The site on this prephenate dehydrogenase from Paraferrimonas poses a problem of mixed chemistry. Its helices present leucine, valine and isoleucine side chains among small, polar and charged residues, so a binder has to cover the hydrocarbon without leaving polar groups buried and unpaired.

Target sequence: MATDTVLAQIRASLQTAYRQVHDADKTLEQLGQKGHANFGKIFKADQGFTAESNRFMPYLEEVVSDYDKLAASEQLDPEQLKPLVSKLGLLLNTLAQFKQQLSGAQKSQS

Starting minibinder, 77 residues: SKSAEEIIEAAEEMIEKIESSDSPFSEEVRKLMVAILLLLISQLKSSSGKKKKKIAKLAIKIVKIFKKLAKIFKKQN

A model of the two together, with the target as the first chain:
Amino acid sequence: MATDTVLAQIRASLQTAYRQVHDADKTLEQLGQKGHANFGKIFKADQGFTAESNRFMPYLEEVVSDYDKLAASEQLDPEQLKPLVSKLGLLLNTLAQFKQQLSGAQKSQS
Amino acid sequence: SKSAEEIIEAAEEMIEKIESSDSPFSEEVRKLMVAILLLLISQLKSSSGKKKKKIAKLAIKIVKIFKKLAKIFKKQN
Repeated sequence: MATDTVLAQIRASLQTAYRQVHDADKTLEQLGQKGHANFGKIFKADQGFTAESNRFMPYLEEVVSDYDKLAASEQLDPEQLKPLVSKLGLLLNTLAQFKQQLSGAQKSQS
Repeated sequence: SKSAEEIIEAAEEMIEKIESSDSPFSEEVRKLMVAILLLLISQLKSSSGKKKKKIAKLAIKIVKIFKKLAKIFKKQN
């Protein structure tokens, strides 16, 4: 069924995002323990997220909740899909930028 | 209302924009967006009747969402 295939693709992307969030939040925690700068909210209030956090995981949890609502429907509801894709895209893009900057710093240190 | 062929063309144009060298999206985001659009195109080509109309409505909304995201992410670049 076409809906099942789309849901499976979203779930795969959430799994990728989870790994990146885990690594990113671990790095943020380590920086905080070393007394480096406190991080503000990762996303602004007008970017579609309800969560407000200086860590990535609460934002990913919000997208997972959107996915659960979408997956509970018998049909692929466009009004549920819209906020899910928008937030996931923003989250993944921001994680990619963070990872790129962090990887450059790590290579330079080794 | 738009025909399925018009919607497929719009989706294919969006894929080209997402995969272009000046795309504002990361590799993982591009893979997800393109996978969704390709699945919708495939289903439009293989479906008929009420199912095709439902998929067409979804595809229009997804293409609009992706266009908005591209504009937003380009401003942040």

Nothing was measured: the complexes were predicted, and each effect on binding was inferred from how the modelled interface scored.

The starting design bound in the model mainly through its second and third helices. Helix 2 followed the target's N-terminal helix and also reached Leu88 and Leu92, while helix 3 ran along the target from Pro78 to Asn93. Every change was made to the binder, and each mutant was built on and compared with the baseline, the best design up to then.

## Mutant 1

Leu32→Tyr + Lys54→Arg + Phe73→Tyr scored far below the starting design. Leu32, in helix 2, had rested against the target's Ser13 and Leu88. In helix 3, Phe73 had covered the target's Gly89, Leu90 and Asn93, while Lys54 only grazed Gln75. The mutant could not be placed reliably, so its contacts were unknown. Either tyrosine may have brought a hydroxyl into an unsuitable spot.

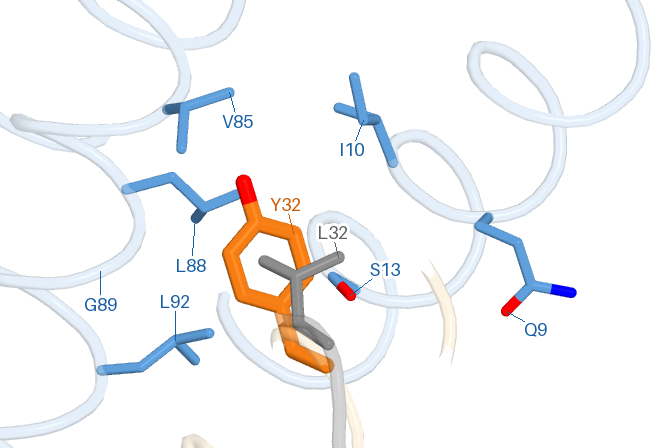
Leu32→Tyr near the target's Ile10, Ser13 and Leu88, with the old side chain gray, the new one orange and target residues blue. In every panel, a dashed line is a polar contact in that particular model; some don't hold up in repeat predictions, and the text doesn't count them.

## Mutant 2

Leu40→Tyr greatly increased predicted affinity and became the baseline. The helix 2 leucine had made no consistent contact. Tyrosine packed against the target's Pro78 and hydrogen-bonded to the backbone of Leu76, in the adjoining loop. Aromatic rings pair well with proline, and the longer, hydroxyl-tipped side chain probably anchored this end of the interface. Elsewhere, the binder's Lys68 no longer sat near the like-charged target Lys82.

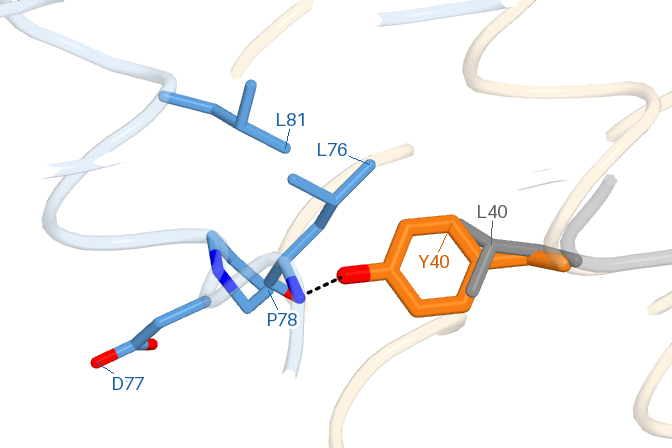
Leu40→Tyr beside the target's Leu76 and Pro78, with the old binder laid onto the new pose.

## Mutant 3

Ile36→Ala + Leu39→Trp + Leu69→Gln was a better predicted binder, and all three changes were carried forward. Trp39 kept the leucine's contacts with the target's Ala2, Thr3, Val6 and Leu76, added Pro78 and Leu81, and hydrogen-bonded to Thr3. One helical turn away, Ile36 had touched target Val6 and Leu81, whereas Ala36 met Val85, plausibly leaving room for the indole. In helix 3, Gln69 exchanged packing on target Val85 and Ser86 for a hydrogen bond to the Ser86 backbone and contact with Leu90.

The pose shifted, and the binder's Tyr40 now bonded to the backbone at Pro78 and Lys82 instead of Leu76. The gain could not be assigned to any one change.

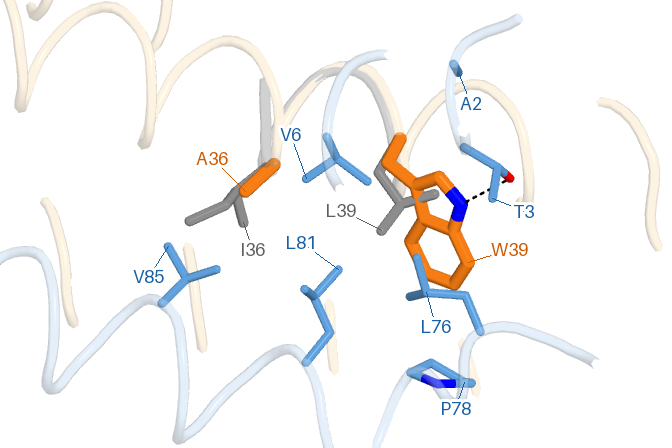
Leu39→Trp + Ile36→Ala near the target's Thr3, Val6, Leu81 and Val85, with the old binder laid onto the new pose.

## Mutant 4

With Val29→Arg, predicted affinity decreased sharply. Valine, early in helix 2, had packed against the target's Leu92 and Asn93. Arginine formed hydrogen bonds to Asn93 and the Gly89 backbone but left Leu92, and the binder's Gln69 lost its hold on Ser86 and Leu90. A long, charged side chain was probably too costly to fit against this uncharged surface, despite the new bonds.

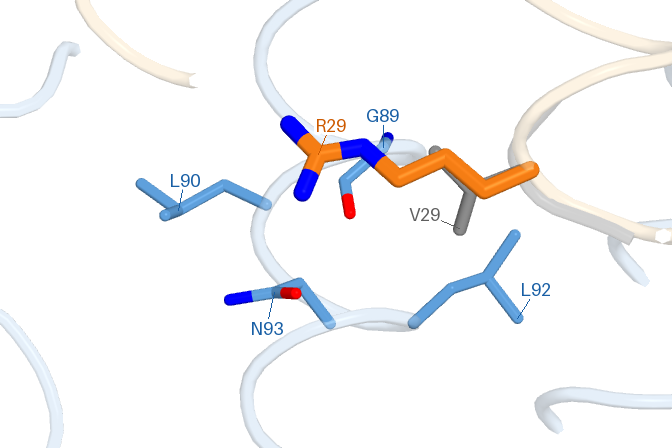
Val29→Arg beside the target's Gly89, Leu92 and Asn93.

## Mutant 5

Leu32→Tyr + Tyr40→His + Ile55→Leu + Ile65→Leu was a much poorer predicted binder, with no dependable pose. In the baseline, Leu32 sat among the target's Gln9, Ile10, Val85 and Leu88, a largely nonpolar setting for a hydroxyl. Histidine may also have been too short to reproduce Tyr40's backbone bonds. The helix 3 changes looked milder, reshaping side chains that had touched target Pro78 (Ile55) and Lys82 and Ser86 (Ile65).

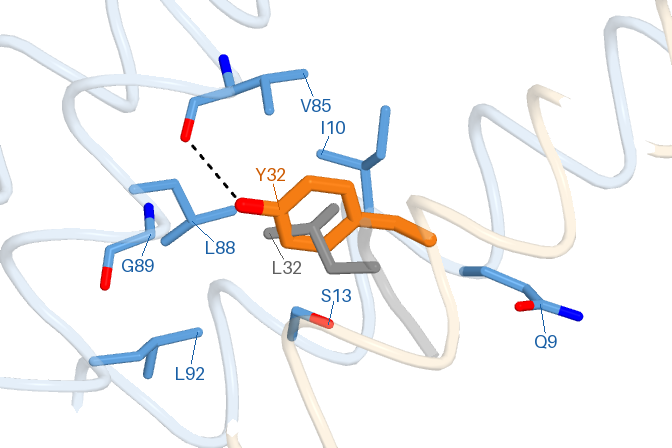
Leu32→Tyr among the target's Gln9, Ile10, Val85 and Leu88.

## Mutant 6

Lys31→Gln + Tyr40→Ile + Ile62→Asp + Phe73→Ser scored far below the baseline, and its placement was uncertain. Lys31 had leaned on the target's Gln9. Isoleucine could not supply Tyr40's hydrogen bonds, aspartate put a charge where Ile62 had met target Lys82 and Val85, and serine removed a ring spanning Leu90, Asn93, Thr94 and Gln97. Any of these could have contributed.

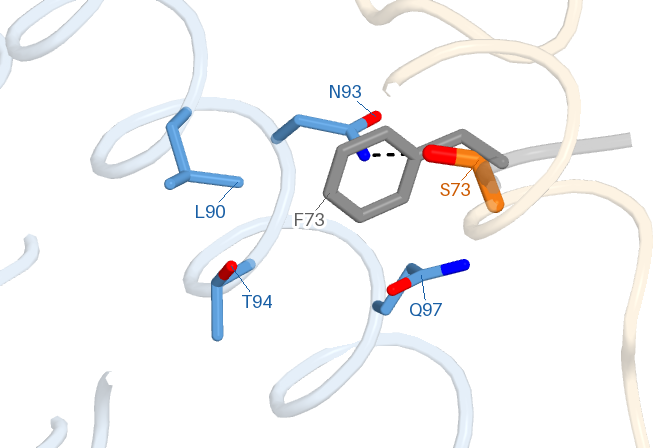
Phe73→Ser near the target's Leu90, Asn93, Thr94 and Gln97.

## Mutant 7

Met33→Phe left predicted affinity essentially unchanged and was not kept. The helix 2 methionine had only brushed the target's Asn93, while phenylalanine lay over Val85 and Gly89. Glycine leaves room for a ring, but the added packing brought no evident benefit.

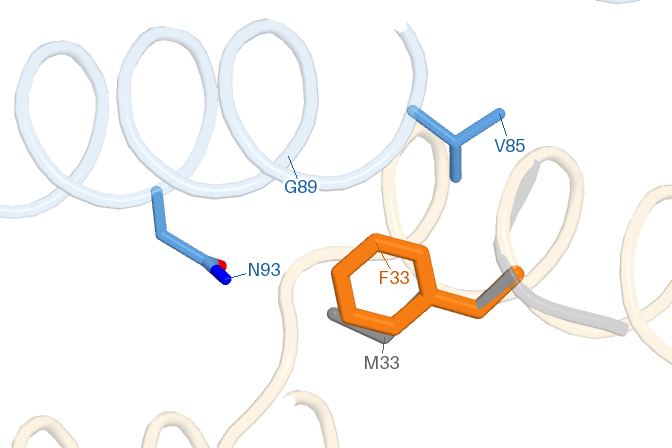
Met33→Phe near the target's Val85, Gly89 and Asn93.

## Mutant 8

Val34→Thr scored level with the baseline, which stayed in place. Neither residue at this helix 2 position made lasting contact with the target, which probably explained the indifference to a hydroxyl.

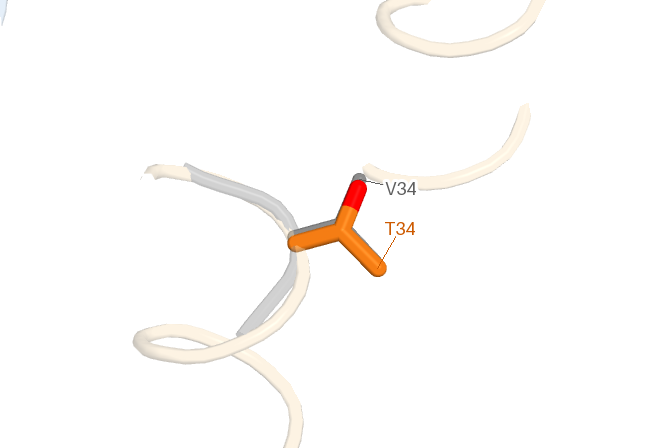
Val34→Thr, with no target residue close enough to be drawn.

## Mutant 9

Leu32→Phe + Ala36→Pro + Lys54→Gln + Phe73→Ile caused a large decrease in predicted affinity. Phe32 left the target's Gln9 but reached Ser13, Gly89 and Leu92, while the binder's Glu28 lost Ser13. Pro36 still touched target Val85, although proline within a helix removes a backbone hydrogen bond and can bend it. Gln54 reduced a salt bridge with target Glu79 to a hydrogen bond, and Ile73 retained only Asn93. The wider reach of Phe32 did not rescue the combination.

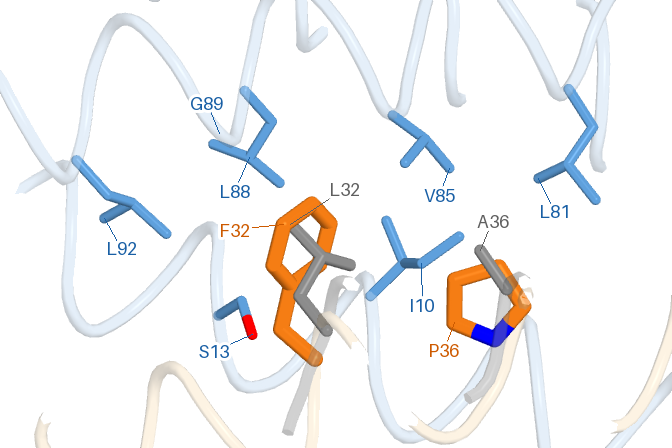
Leu32→Phe + Ala36→Pro near the target's Ile10, Leu81, Val85 and Leu88.

## Mutant 10

Leu58→Ala was about as good a predicted binder as the baseline and was not adopted. This helix 3 leucine had touched the target's Pro78, Glu79 and Lys82, and alanine kept only Pro78. The binder's Lys54 switched its salt bridge from Glu79 to Asp77. Either the lost packing mattered little or the rearrangement compensated.

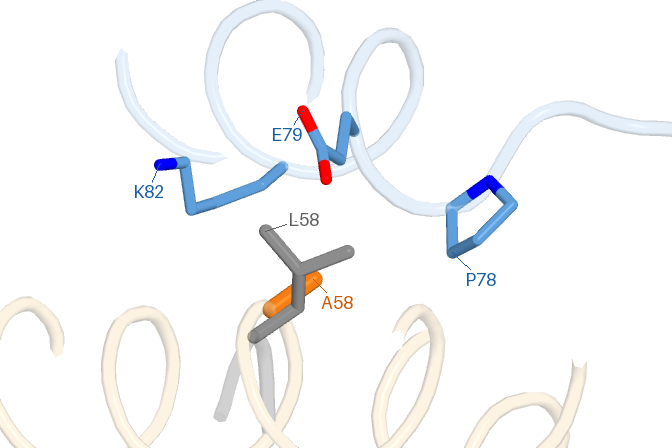
Leu58→Ala beside the target's Pro78, Glu79 and Lys82.

## Mutant 11

For Lys31→Leu + Ala36→Lys + Trp39→Leu + Gln76→Tyr, predicted affinity decreased steeply, and no trustworthy pose emerged. The changes affected Lys31's contact with target Gln9, Ala36's with Val85, the broad Trp39 patch, and a hydrogen bond from the binder's Gln76 to target Gln97. Leucine had served at position 39 in earlier baselines, so a charged Lys36 facing Val85 was a plausible suspect, though it was not tested alone.

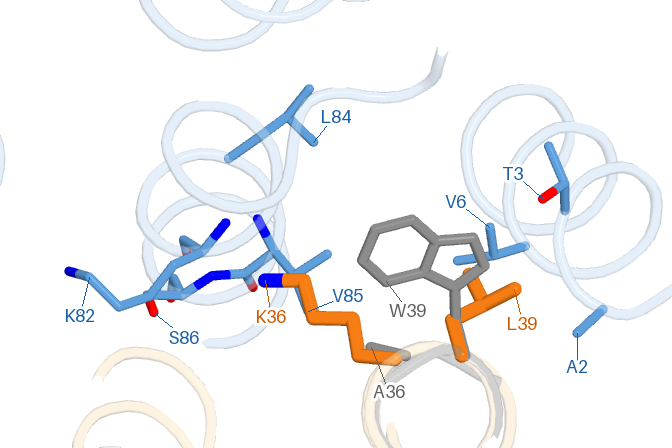
Trp39→Leu + Ala36→Lys near the target's Thr3, Val6 and Val85, with the mutant laid onto the earlier design's pose.

## Mutant 12

Phe25→Tyr + Lys31→Leu + Leu32→Met scored well below the baseline, a large loss. Phe25, in the loop before helix 2, had packed on the target's Asn93, but tyrosine did not stay engaged. Leu31 preserved the contact with target Gln9. Met32 lost Gln9 while keeping Ile10, Val85 and Leu88, and the binder's Val29 also slipped off Asn93. These modest shifts did not fully explain so large a drop.

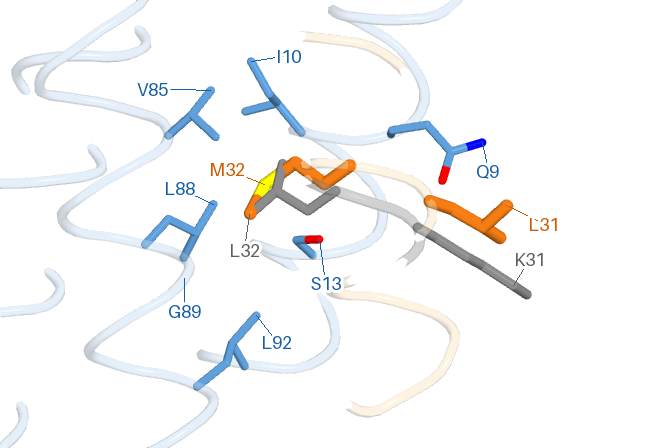
Leu32→Met + Lys31→Leu near the target's Gln9, Ile10, Val85 and Leu88.

## Mutant 13

Phe25→Thr + Leu32→Tyr + Gln69→Tyr + Ile72→Asn made a far poorer predicted binder that could not be positioned with confidence. Ile72 had no regular target contact, but Phe25 had covered the target's Asn93 and Gln69 had bonded to its Ser86 backbone. As in the earlier mutants containing Tyr32, the pose was lost. That pattern suggested tyrosine did not suit the patch around target Ile10 and Leu88, although other changes always accompanied it.

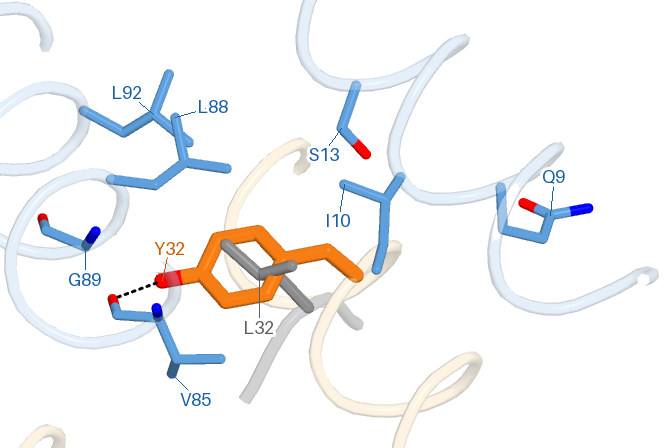
Leu32→Tyr facing the target's Ile10, Val85 and Leu88.

## Mutant 14

Val29→Ala + Met33→Phe + Leu58→Ile + Phe73→Leu scored above the baseline and replaced it. Ala29 only skimmed the target's Leu92 and Asn93, where valine had packed, and Phe33 again covered Val85 and Gly89. Ile58 kept leucine's partners, target Pro78, Glu79 and Lys82. Leu73 held Asn93 and Gln97 but released Leu90 and Thr94.

Meanwhile, the binder's Ser26 gained hydrogen bonds to Asn93, including one through its backbone, and its Glu28 packed on Leu92. Smaller side chains at 29 and 73 may have let the loop settle closer. Phe33 alone had been neutral, so the gain presumably needed one or more of the other changes.

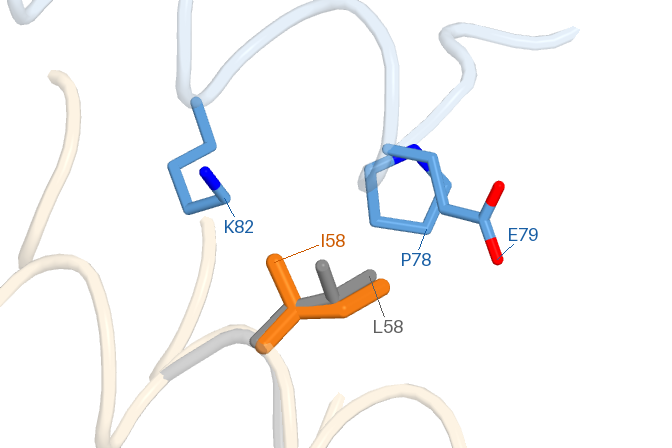
Leu58→Ile beside the target's Pro78, Glu79 and Lys82.

## Mutant 15

Lys31→Arg made no appreciable difference to predicted affinity, and lysine was retained. Both long, positive side chains lay against the target's Gln9 from helix 2, apparently doing the same job.

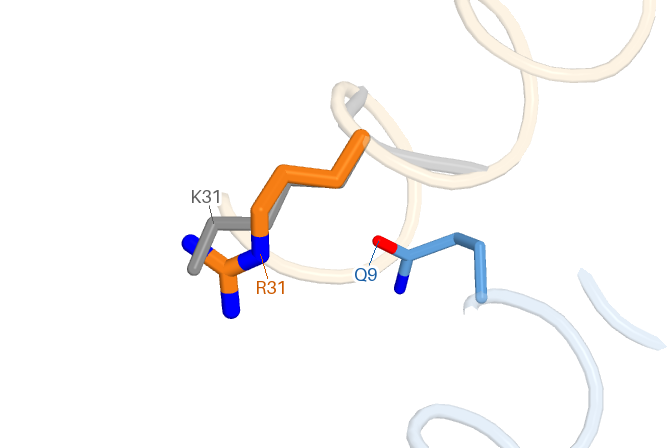
Lys31→Arg beside the target's Gln9.

## Mutant 16

Lys74→Arg scored on a par with the baseline and was set aside. The change preserved the charge at a helix 3 position where neither residue consistently reached the target.

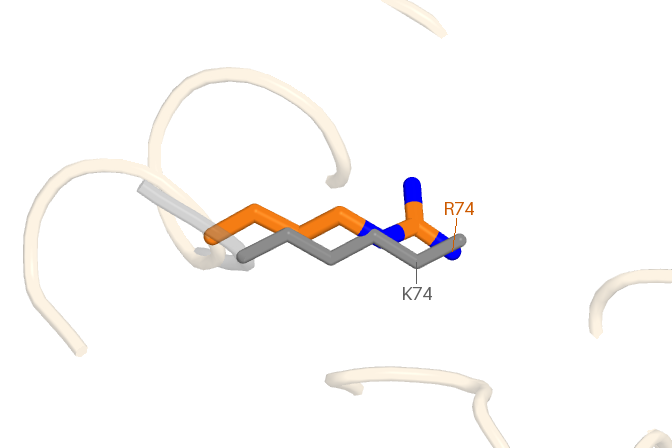
Lys74→Arg, with no target residue near enough to be shown.

## Mutant 17

Leu32→Trp decreased predicted affinity. The indole kept the target's Ile10, Val85 and Leu88, gave up Gln9, reached Val6, Leu81 and Leu84, and hydrogen-bonded to the Val85 backbone. However, the binder's Lys31 lost target Gln9 and its Ile65 lost Lys82. The large ring may have displaced its neighbours. Since methionine, phenylalanine and tyrosine also appeared here only in lower-scoring mutants, leucine's compact, branched shape seemed the best fit among those tried.

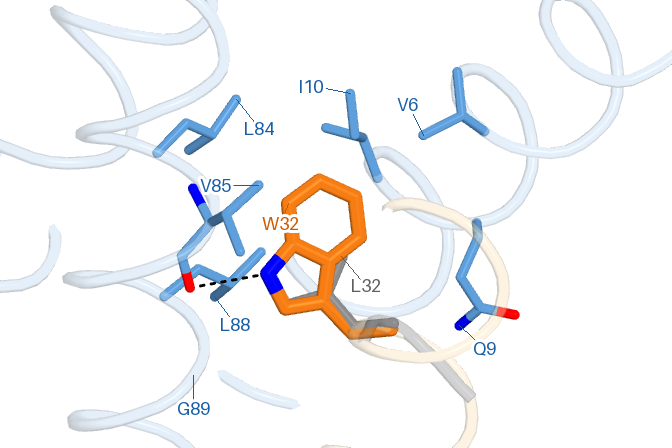
Leu32→Trp among the target's Val6, Ile10, Leu84, Val85 and Leu88.

## What the predictions favor

Mutant 14 was the best design overall, a far better predicted binder than the start, with a confidently modelled interface. It carried Val29→Ala + Met33→Phe + Ile36→Ala + Leu39→Trp + Leu40→Tyr + Leu58→Ile + Leu69→Gln + Phe73→Leu.

Final sequence: SKSAEEIIEAAEEMIEKIESSDSPFSEEARKLFVAALLWYISQLKSSSGKKKKKIAKIAIKIVKIFKKQAKILKKQN

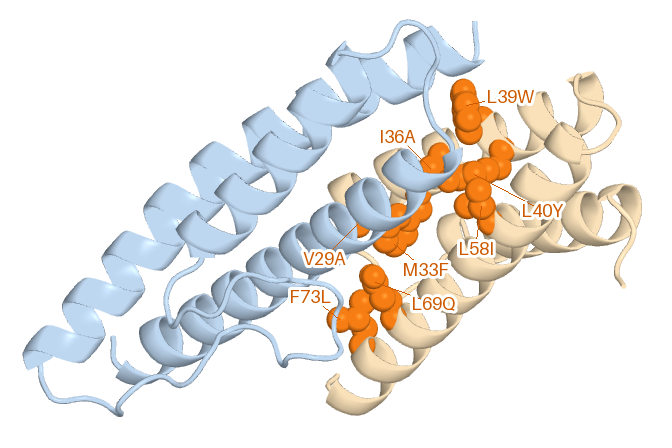
The whole final complex, with the target pale blue, the binder pale orange and side chains that differ from the start as orange spheres.

The predictions favor an aromatic anchor near the target's Pro78 and Leu81. Tyrosine at binder position 40, pairing ring packing with backbone hydrogen bonds, had the clearest support. Trp39 extended that anchor to target Thr3 and Val6, though it was introduced only alongside Ala36 and Gln69.

In the centre, they favor leucine at 32 against target Ile10, Val85 and Leu88, with nonpolar residues at 33, 36, 62 and 66 around Val85. At the Asn93 end, the best arrangement had a small residue at 29, leucine at 73, and Phe25 and Ser26 engaging the asparagine. Along helix 3, Lys54 paired with target Glu79 and Gln69 with the Ser86 backbone. Binder positions 31, 34, 58 and 74 tolerated the single changes tried.

The clearest things to avoid are arginine at 29 and tryptophan at 32, both of which added hydrogen bonds yet lowered predicted affinity. On weaker evidence from combined changes, the predictions also disfavor other replacements of Leu32, loss of Tyr40, proline at 36, and charges facing target Val85 from positions 36 or 62.